Scientist: The target is a ricin B lectin domain-containing protein from Mycobacteriaceae.

Target sequence: MSVTVPAGIQEHTRVVRLQGGGLRFLDVVDGRIVTRPFGAVDAQHWRIVDIGGGLCVVEQVSSGRLLDTTGNRAVIRPRRDDDSQRWRLEDLGGGFVTLEQVSSGRFLEAGVDGDFPVVTRPPGDNEQTWRLGDP

Starting antibody Fv, numbered sequentially along each chain: VH: QVQLKESGPGLVAPSQSLSITCTVSGFSLTSYGINWVRQPPGKGLEWLGMILKGDYTYYNSALKSRLSISKDNSKSQVFLKMNSLHTDDTARYYCARGLSEEESYWGQGTTLTVSS VL: DIQMTQSPASLSASVGETVTITCRASGNILKYLAWYQQKQGKSPQLLVYYANKLADGVPSRFSGSGSGTQYSLKINSLQPEDFGSYYCQHDALTPYTFGGGTKLEIK

Predicted structure:
Amino acid sequence: MSVTVPAGIQEHTRVVRLQGGGLRFLDVVDGRIVTRPFGAVDAQHWRIVDIGGGLCVVEQVSSGRLLDTTGNRAVIRPRRDDDSQRWRLEDLGGGFVTLEQVSSGRFLEAGVDGDFPVVTRPPGDNEQTWRLGDP
Amino acid sequence: QVQLKESGPGLVAPSQSLSITCTVSGFSLTSYGINWVRQPPGKGLEWLGMILKGDYTYYNSALKSRLSISKDNSKSQVFLKMNSLHTDDTARYYCARGLSEEESYWGQGTTLTVSS
Amino acid sequence: DIQMTQSPASLSASVGETVTITCRASGNILKYLAWYQQKQGKSPQLLVYYANKLADGVPSRFSGSGSGTQYSLKINSLQPEDFGSYYCQHDALTPYTFGGGTKLEIK
Repeated sequence: MSVTVPAGIQEHTRVVRLQGGGLRFLDVVDGRIVTRPFGAVDAQHWRIVDIGGGLCVVEQVSSGRLLDTTGNRAVIRPRRDDDSQRWRLEDLGGGFVTLEQVSSGRFLEAGVDGDFPVVTRPPGDNEQTWRLGDP
Repeated sequence: QVQLKESGPGLVAPSQSLSITCTVSGFSLTSYGINWVRQPPGKGLEWLGMILKGDYTYYNSALKSRLSISKDNSKSQVFLKMNSLHTDDTARYYCARGLSEEESYWGQGTTLTVSS
Repeated sequence: DIQMTQSPASLSASVGETVTITCRASGNILKYLAWYQQKQGKSPQLLVYYANKLADGVPSRFSGSGSGTQYSLKINSLQPEDFGSYYCQHDALTPYTFGGGTKLEIK
């Protein structure tokens, strides 16, 4: 039995991996967003859902939860109607993007050491560029 | 039609600086990034760096301290600057849009000779 | 940084033969591998991207394959216009690097 998309639902979704520096990919440990080396798992698969106006929500395929923040630290949370879960995706060419959180104006950024935390910070750092890759 | 053309000084003395300009047409630098690649005579290709449409720059690790890439969107120009030139910097210099992408466009290249 | 080791450095073959050129990456590049052809005195031209996708206008006698650290370019039924140099290049992460090249000579 196939599932049919209901009339009126926007079809602008794409499942990707989000590559940060060092061939590390957006992932989750204990509800917190980190980067990890490539894994053949759908925990590193993210659904980019276009919601118009250059904005999107970013859903982890494995959990159905959305990219959000606690303070400056990226986390996943259940969907809620809040600008903290809305992101402006800008295409930089070559498969590279930035993700600006609507609620804070801060950009998603990969940490480069420690437990490789993902945070939000003001724009202008090369660790804020993410490459969209195939799942 | 997409075109890229490199222009530079041709001959430069060691220890001096280089500026090569990539002039583009048929597309906007606000929509596409540009890569720089060089090829010494009779040798292989070497990636130098790139500038993405959002002005993010990336450089060859060995050359990073001597390289700078910038652009002027209104003039449709990308600039490669390199300081402290050596004779080993003698090469043909290329700019390219879409390196390793479905649509890839290269300039003809311009030759730089570094000689005393 | 990822290093690309390309072999052979030179290759001679006759028209109609099938040839294979290989590249090994020093780390997993996840199919972010391209192949270029460069004819004497000309700019490089893209043949293959993402390991196995042909660029527009490239004849189907060219094919790419591989994954992980090991990649190949195959040219079936070699034609006189195929002579020149071939380079692999990864774009998995910066800095990007090219293989050392293969000079293909037609007998």

All structures and binding outcomes here are computed, and none is measured.

Take VH Y58->N with VL L93->F. Y58 touches target N126 and hydrogen-bonds to T129, while L93 rests on target G22 and L23. Does this reduce affinity?

Colleague: Yes, predicted affinity falls sharply, and no reliable pose emerges. Asparagine may be too short or phenylalanine too bulky, but this round can't separate them.

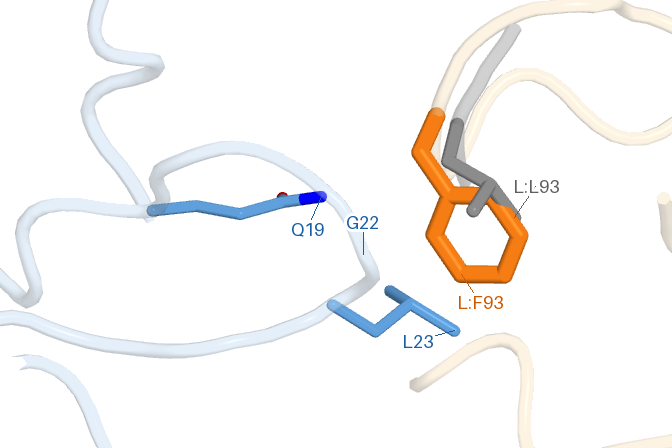
VL L93->F overlaid on the earlier pose near target Q19, G22 and L23, with the old side chain gray, the new orange and the target blue. Here and below, any dashes link polar atoms that lie close in one sampled model; some don't hold up in repeat predictions, and the text doesn't count them.

Scientist: Explain what VH G54->K with VL L93->T does. G54 only grazes target L92, and L93 meets target G22 and L23.

Colleague: It enhances predicted binding and becomes the incumbent. K54 reaches target E90 and L92, while T93 keeps L23 and hydrogen-bonds to the G22 backbone. VH K53 gains a salt bridge to target D91, though VH Y56 loses target D125 and N126. Positive charge near acidic residues could help, as could the new hydrogen bond.

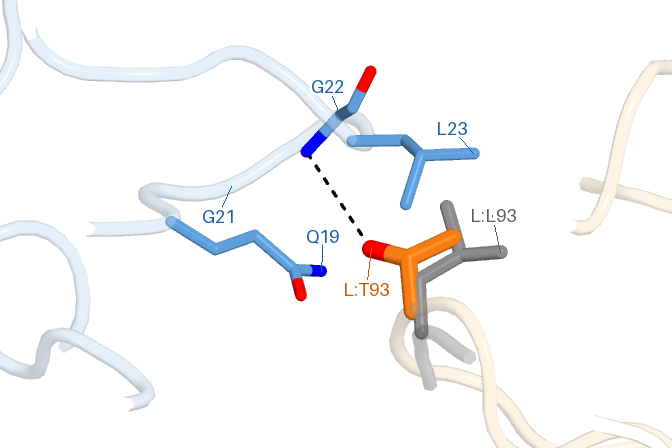
VL L93->T beside target Q19, G21, G22 and L23.

Scientist: How does VH K53->V with VH T57->R compare with the incumbent? K53 has that salt bridge, contacts target D91 and L92, and hydrogen-bonds to both their backbones. T57's backbone bonds to target N126.

Colleague: It is predicted to bind more tightly, so both replacements carry forward. V53 gives up D91 but stays against L92, and R57 keeps the backbone bond. VH Y56 regains target D125, and VH Y58 adds a bond to the N126 backbone. Perhaps the loop sits better, though neither replacement can take sole credit.

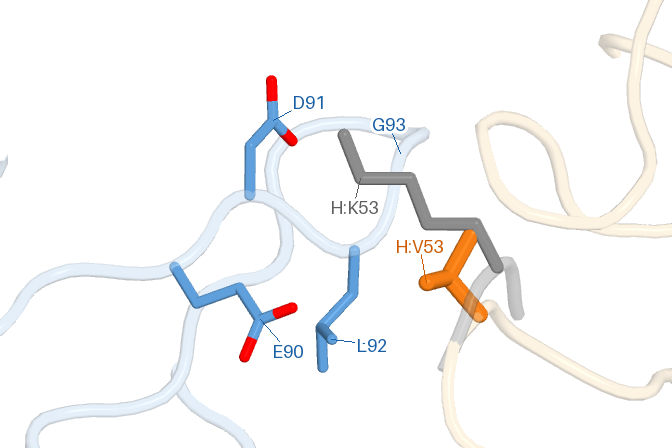
VH K53->V near target E90, D91, L92 and G93.

Scientist: Say what VH Y56->L does to the interaction. The tyrosine lies across target L92, T98, G124, D125, N126 and T129.

Colleague: It loosens it greatly in the prediction, leaving no trustworthy pose. Leucine probably can't cover this partly polar surface as a broad aromatic ring does.

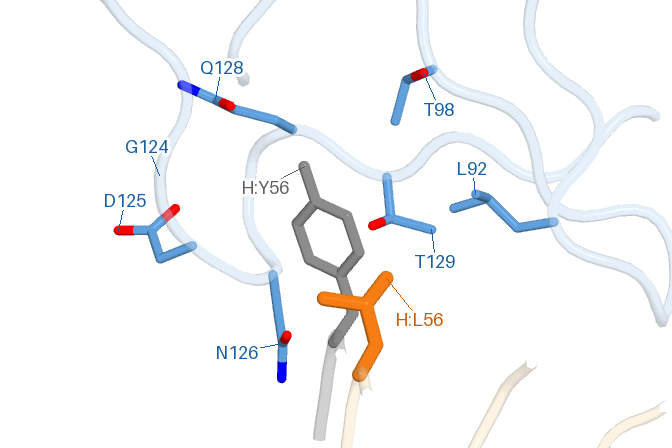
VH Y56->L among target L92, T98, G124, D125, N126, Q128 and T129.

Scientist: Before I order VH K54->R with VH Y56->R, do they hurt binding? K54 touches target L92 and now forms a salt bridge with E90, and Y56 covers the patch we just discussed.

Colleague: Yes, predicted binding suffers badly, and the placement is uncertain. Losing the tyrosine is the likelier cause, given the leucine result, while arginine at 54 preserves the charge.

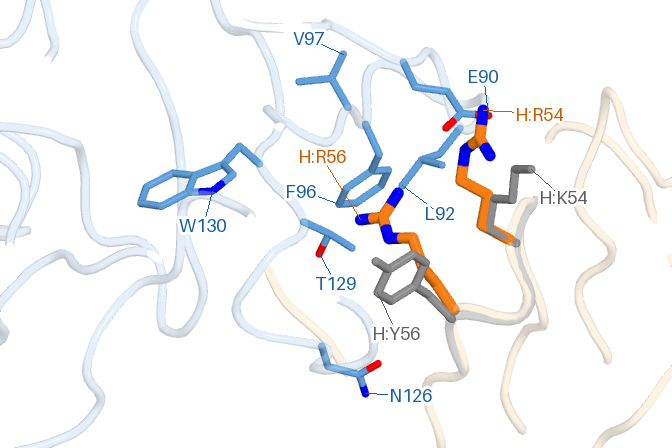
VH Y56->R and K54->R overlaid on the earlier pose, with target E90, L92, F96, N126 and T129.

Scientist: VH E101 touches target G94 and hydrogen-bonds to its backbone. Is E101->S predicted to strengthen or weaken binding?

Colleague: To weaken it greatly. Serine makes no lasting contact, and the pose shifts. Glutamate's reach may help position the antibody.

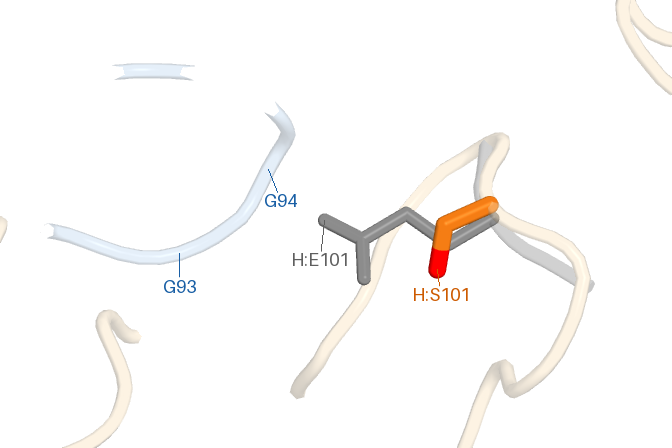
VH E101->S near target G93 and G94.

Scientist: VL Y32 leans on target R131, and VL T93 on target L23. Does Y32->S with T93->S reduce affinity?

Colleague: Yes, computed affinity decreases. S93 still meets L23, but S32 loses R131, and so does the backbone bond from VL A92. That suggests the ring helps hold the arginine in place, although both replacements may contribute.

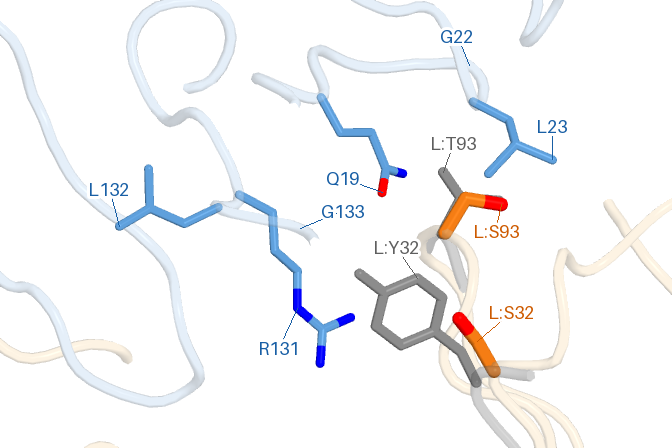
VL T93->S and Y32->S with target Q19, G22, L23 and R131.

Scientist: Explain what VL L30->F with VL Y32->E does. L30 sits against target F25 and F38, and Y32 against R131.

Colleague: It severely impairs predicted binding, with no dependable pose. Glutamate could in principle pair with arginine, but it removes the ring's flat surface, and phenylalanine might crowd the target's aromatics. Either could be responsible.

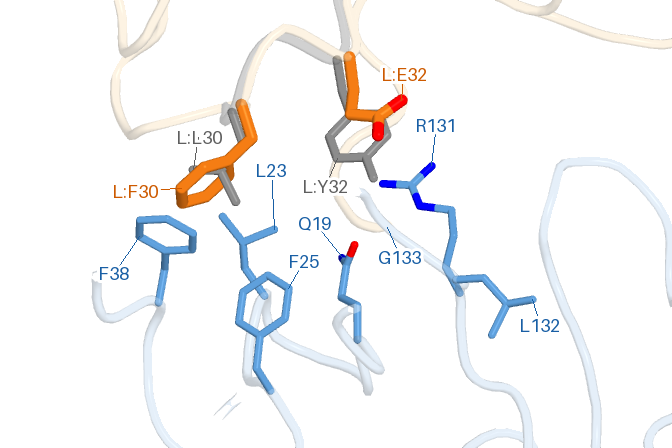
VL L30->F and Y32->E overlaid on the earlier pose, with target L23, F25, F38 and R131.

Scientist: How does VH K54->A with VL L30->N compare? K54 contacts target E90 and L92, and L30 the same two phenylalanines.

Colleague: It is expected to bind far more weakly than the incumbent, and the pose is unresolved. Alanine can't form the salt bridge, and asparagine brings a polar amide to a hydrophobic patch, so both are plausible causes.

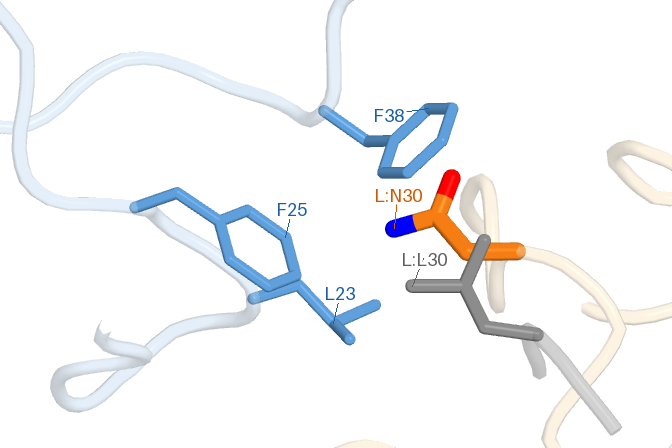
VL L30->N beside target L23, F25 and F38.

Scientist: VH G33 has no consistent contact with the target. What does G33->L do to the interaction?

Colleague: It tightens the modelled interaction, and this variant becomes the incumbent. L33 meets target G93 and F96. It likely fills empty space, extending the hydrophobic contact that VH M50 and L52 make with F96.

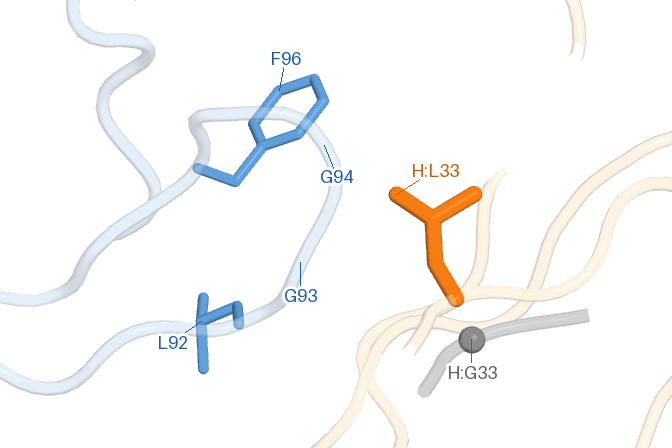
VH G33->L near target L92, G93, G94 and F96.

Scientist: Would VH Y58->N with VL L30->A hurt binding? Y58 hydrogen-bonds to target N126 and T129, and L30 touches target L23, F25 and F38.

Colleague: Yes, predicted binding suffers. N58 hardly reaches N126, and A30 keeps only F38. VL Y32 picks up target L23 and VL T93 picks up G22, but these apparently don't compensate for two shortened side chains.

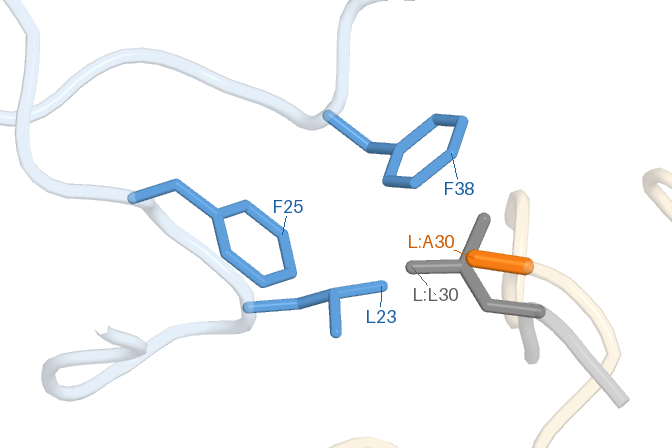
VL L30->A facing target L23, F25 and F38.

Scientist: VH L52 contacts target L92 and F96. VL A92 touches target L23, and its backbone bonds to Q19 and R131. Does L52->R with A92->S strengthen or weaken binding?

Colleague: It is predicted to weaken it greatly, and no convincing pose forms. Burying a charge between hydrophobic residues is probably costly, though serine isn't tested alone.

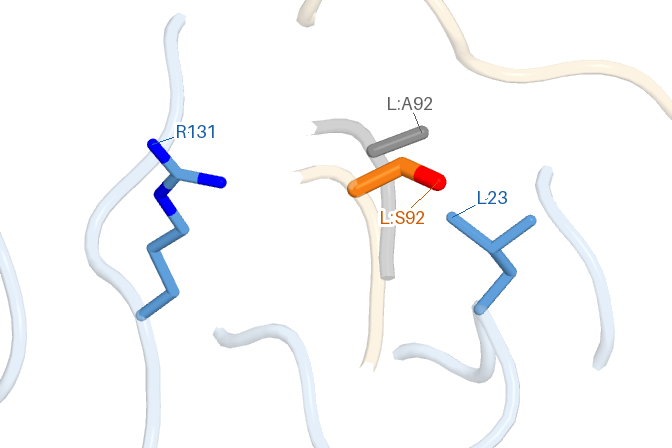
VL A92->S near target L23 and R131.

Scientist: Does VL A92->V, at that same position against target Q19, L23 and R131, reduce affinity?

Colleague: No, predicted affinity seems steady, and the incumbent stays. Both backbone bonds survive, while V92 and VL L30 no longer touch L23. The main chain seems to do most of the work here.

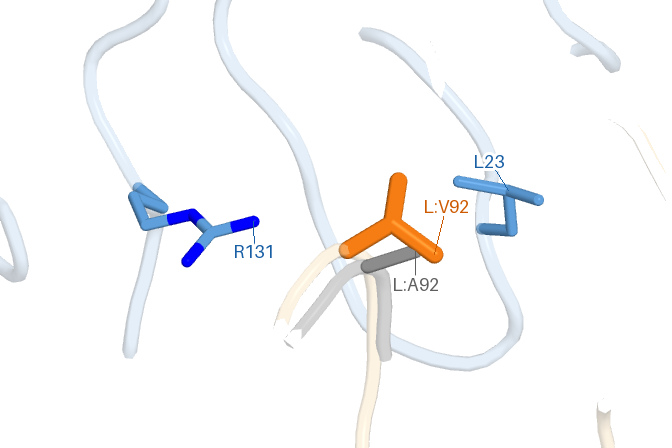
VL A92->V beside target L23 and R131.

Scientist: Explain what VH K54->R does by itself. The lysine pairs with target E90 and touches L92.

Colleague: It leaves predicted binding about the same, so lysine stays. Arginine keeps the salt bridge and both contacts, suggesting either long, positive side chain serves. It also points to VH Y56->R as the trouble in the earlier pair.

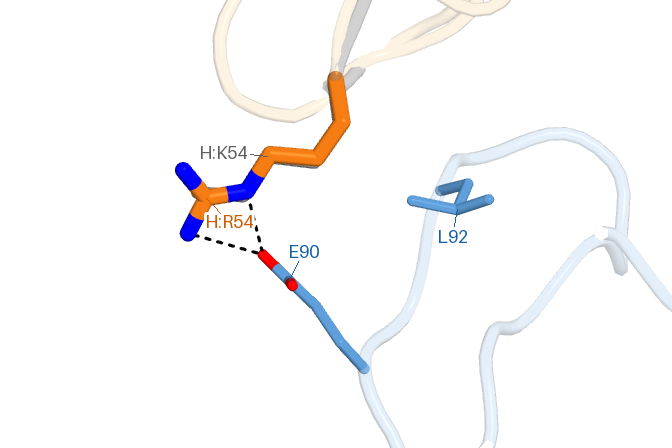
VH K54->R with target E90 and L92.

Scientist: VL K31 makes no persistent contact with the target. How does K31->N compare?

Colleague: It is predicted to bind much as the incumbent does and isn't adopted. Asparagine makes no stable contact either, which presumably explains the indifference.

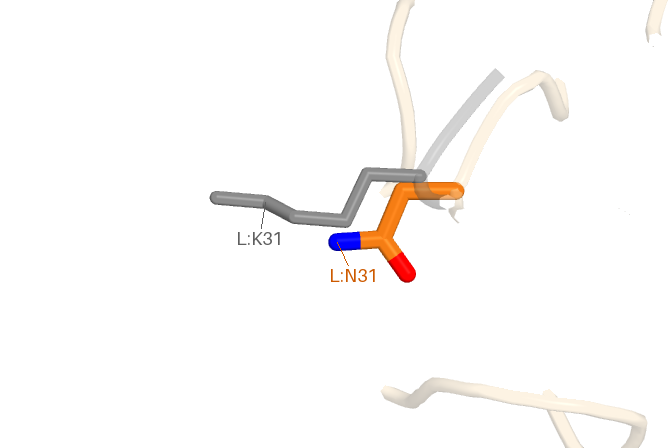
VL K31->N, with no target residue near enough to draw.

Scientist: Which design is best overall, and what does this target want?

Colleague: The best carries VH G33->L, K53->V, G54->K and T57->R with VL L93->T. It is predicted to bind far better than the start, with a confidently modelled interface.

Its sequence is: VH: QVQLKESGPGLVAPSQSLSITCTVSGFSLTSYLINWVRQPPGKGLEWLGMILVKDYRYYNSALKSRLSISKDNSKSQVFLKMNSLHTDDTARYYCARGLSEEESYWGQGTTLTVSS VL: DIQMTQSPASLSASVGETVTITCRASGNILKYLAWYQQKQGKSPQLLVYYANKLADGVPSRFSGSGSGTQYSLKINSLQPEDFGSYYCQHDATTPYTFGGGTKLEIK

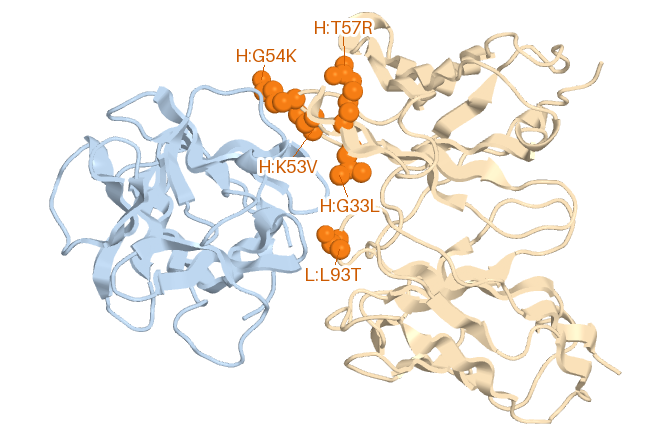
The whole final complex, with the target pale blue, the binder pale orange and the changed side chains as orange spheres.

Colleague: On VH, the predictions favor hydrophobic side chains at 33, 50, 52 and 53 around target L92 and F96, and lysine or arginine at 54 beside target E90. They favor tyrosines at 56 and 58 along the target's N126 and T129 surface, and glutamate at 101.

On VL, they favor leucine at 30 against target L23, F25 and F38, and threonine at 93 beside L23. Target R131 is held by VL Y32, a salt bridge from VL D91 and the backbone of VL 92, where alanine or valine fits.

The clearest things to avoid are replacing VH Y56 and shortening VH E101. Paired replacements also argue, less directly, against charge at VH 52, swapping out VL L30, and removing the rings at VH 58 or VL 32.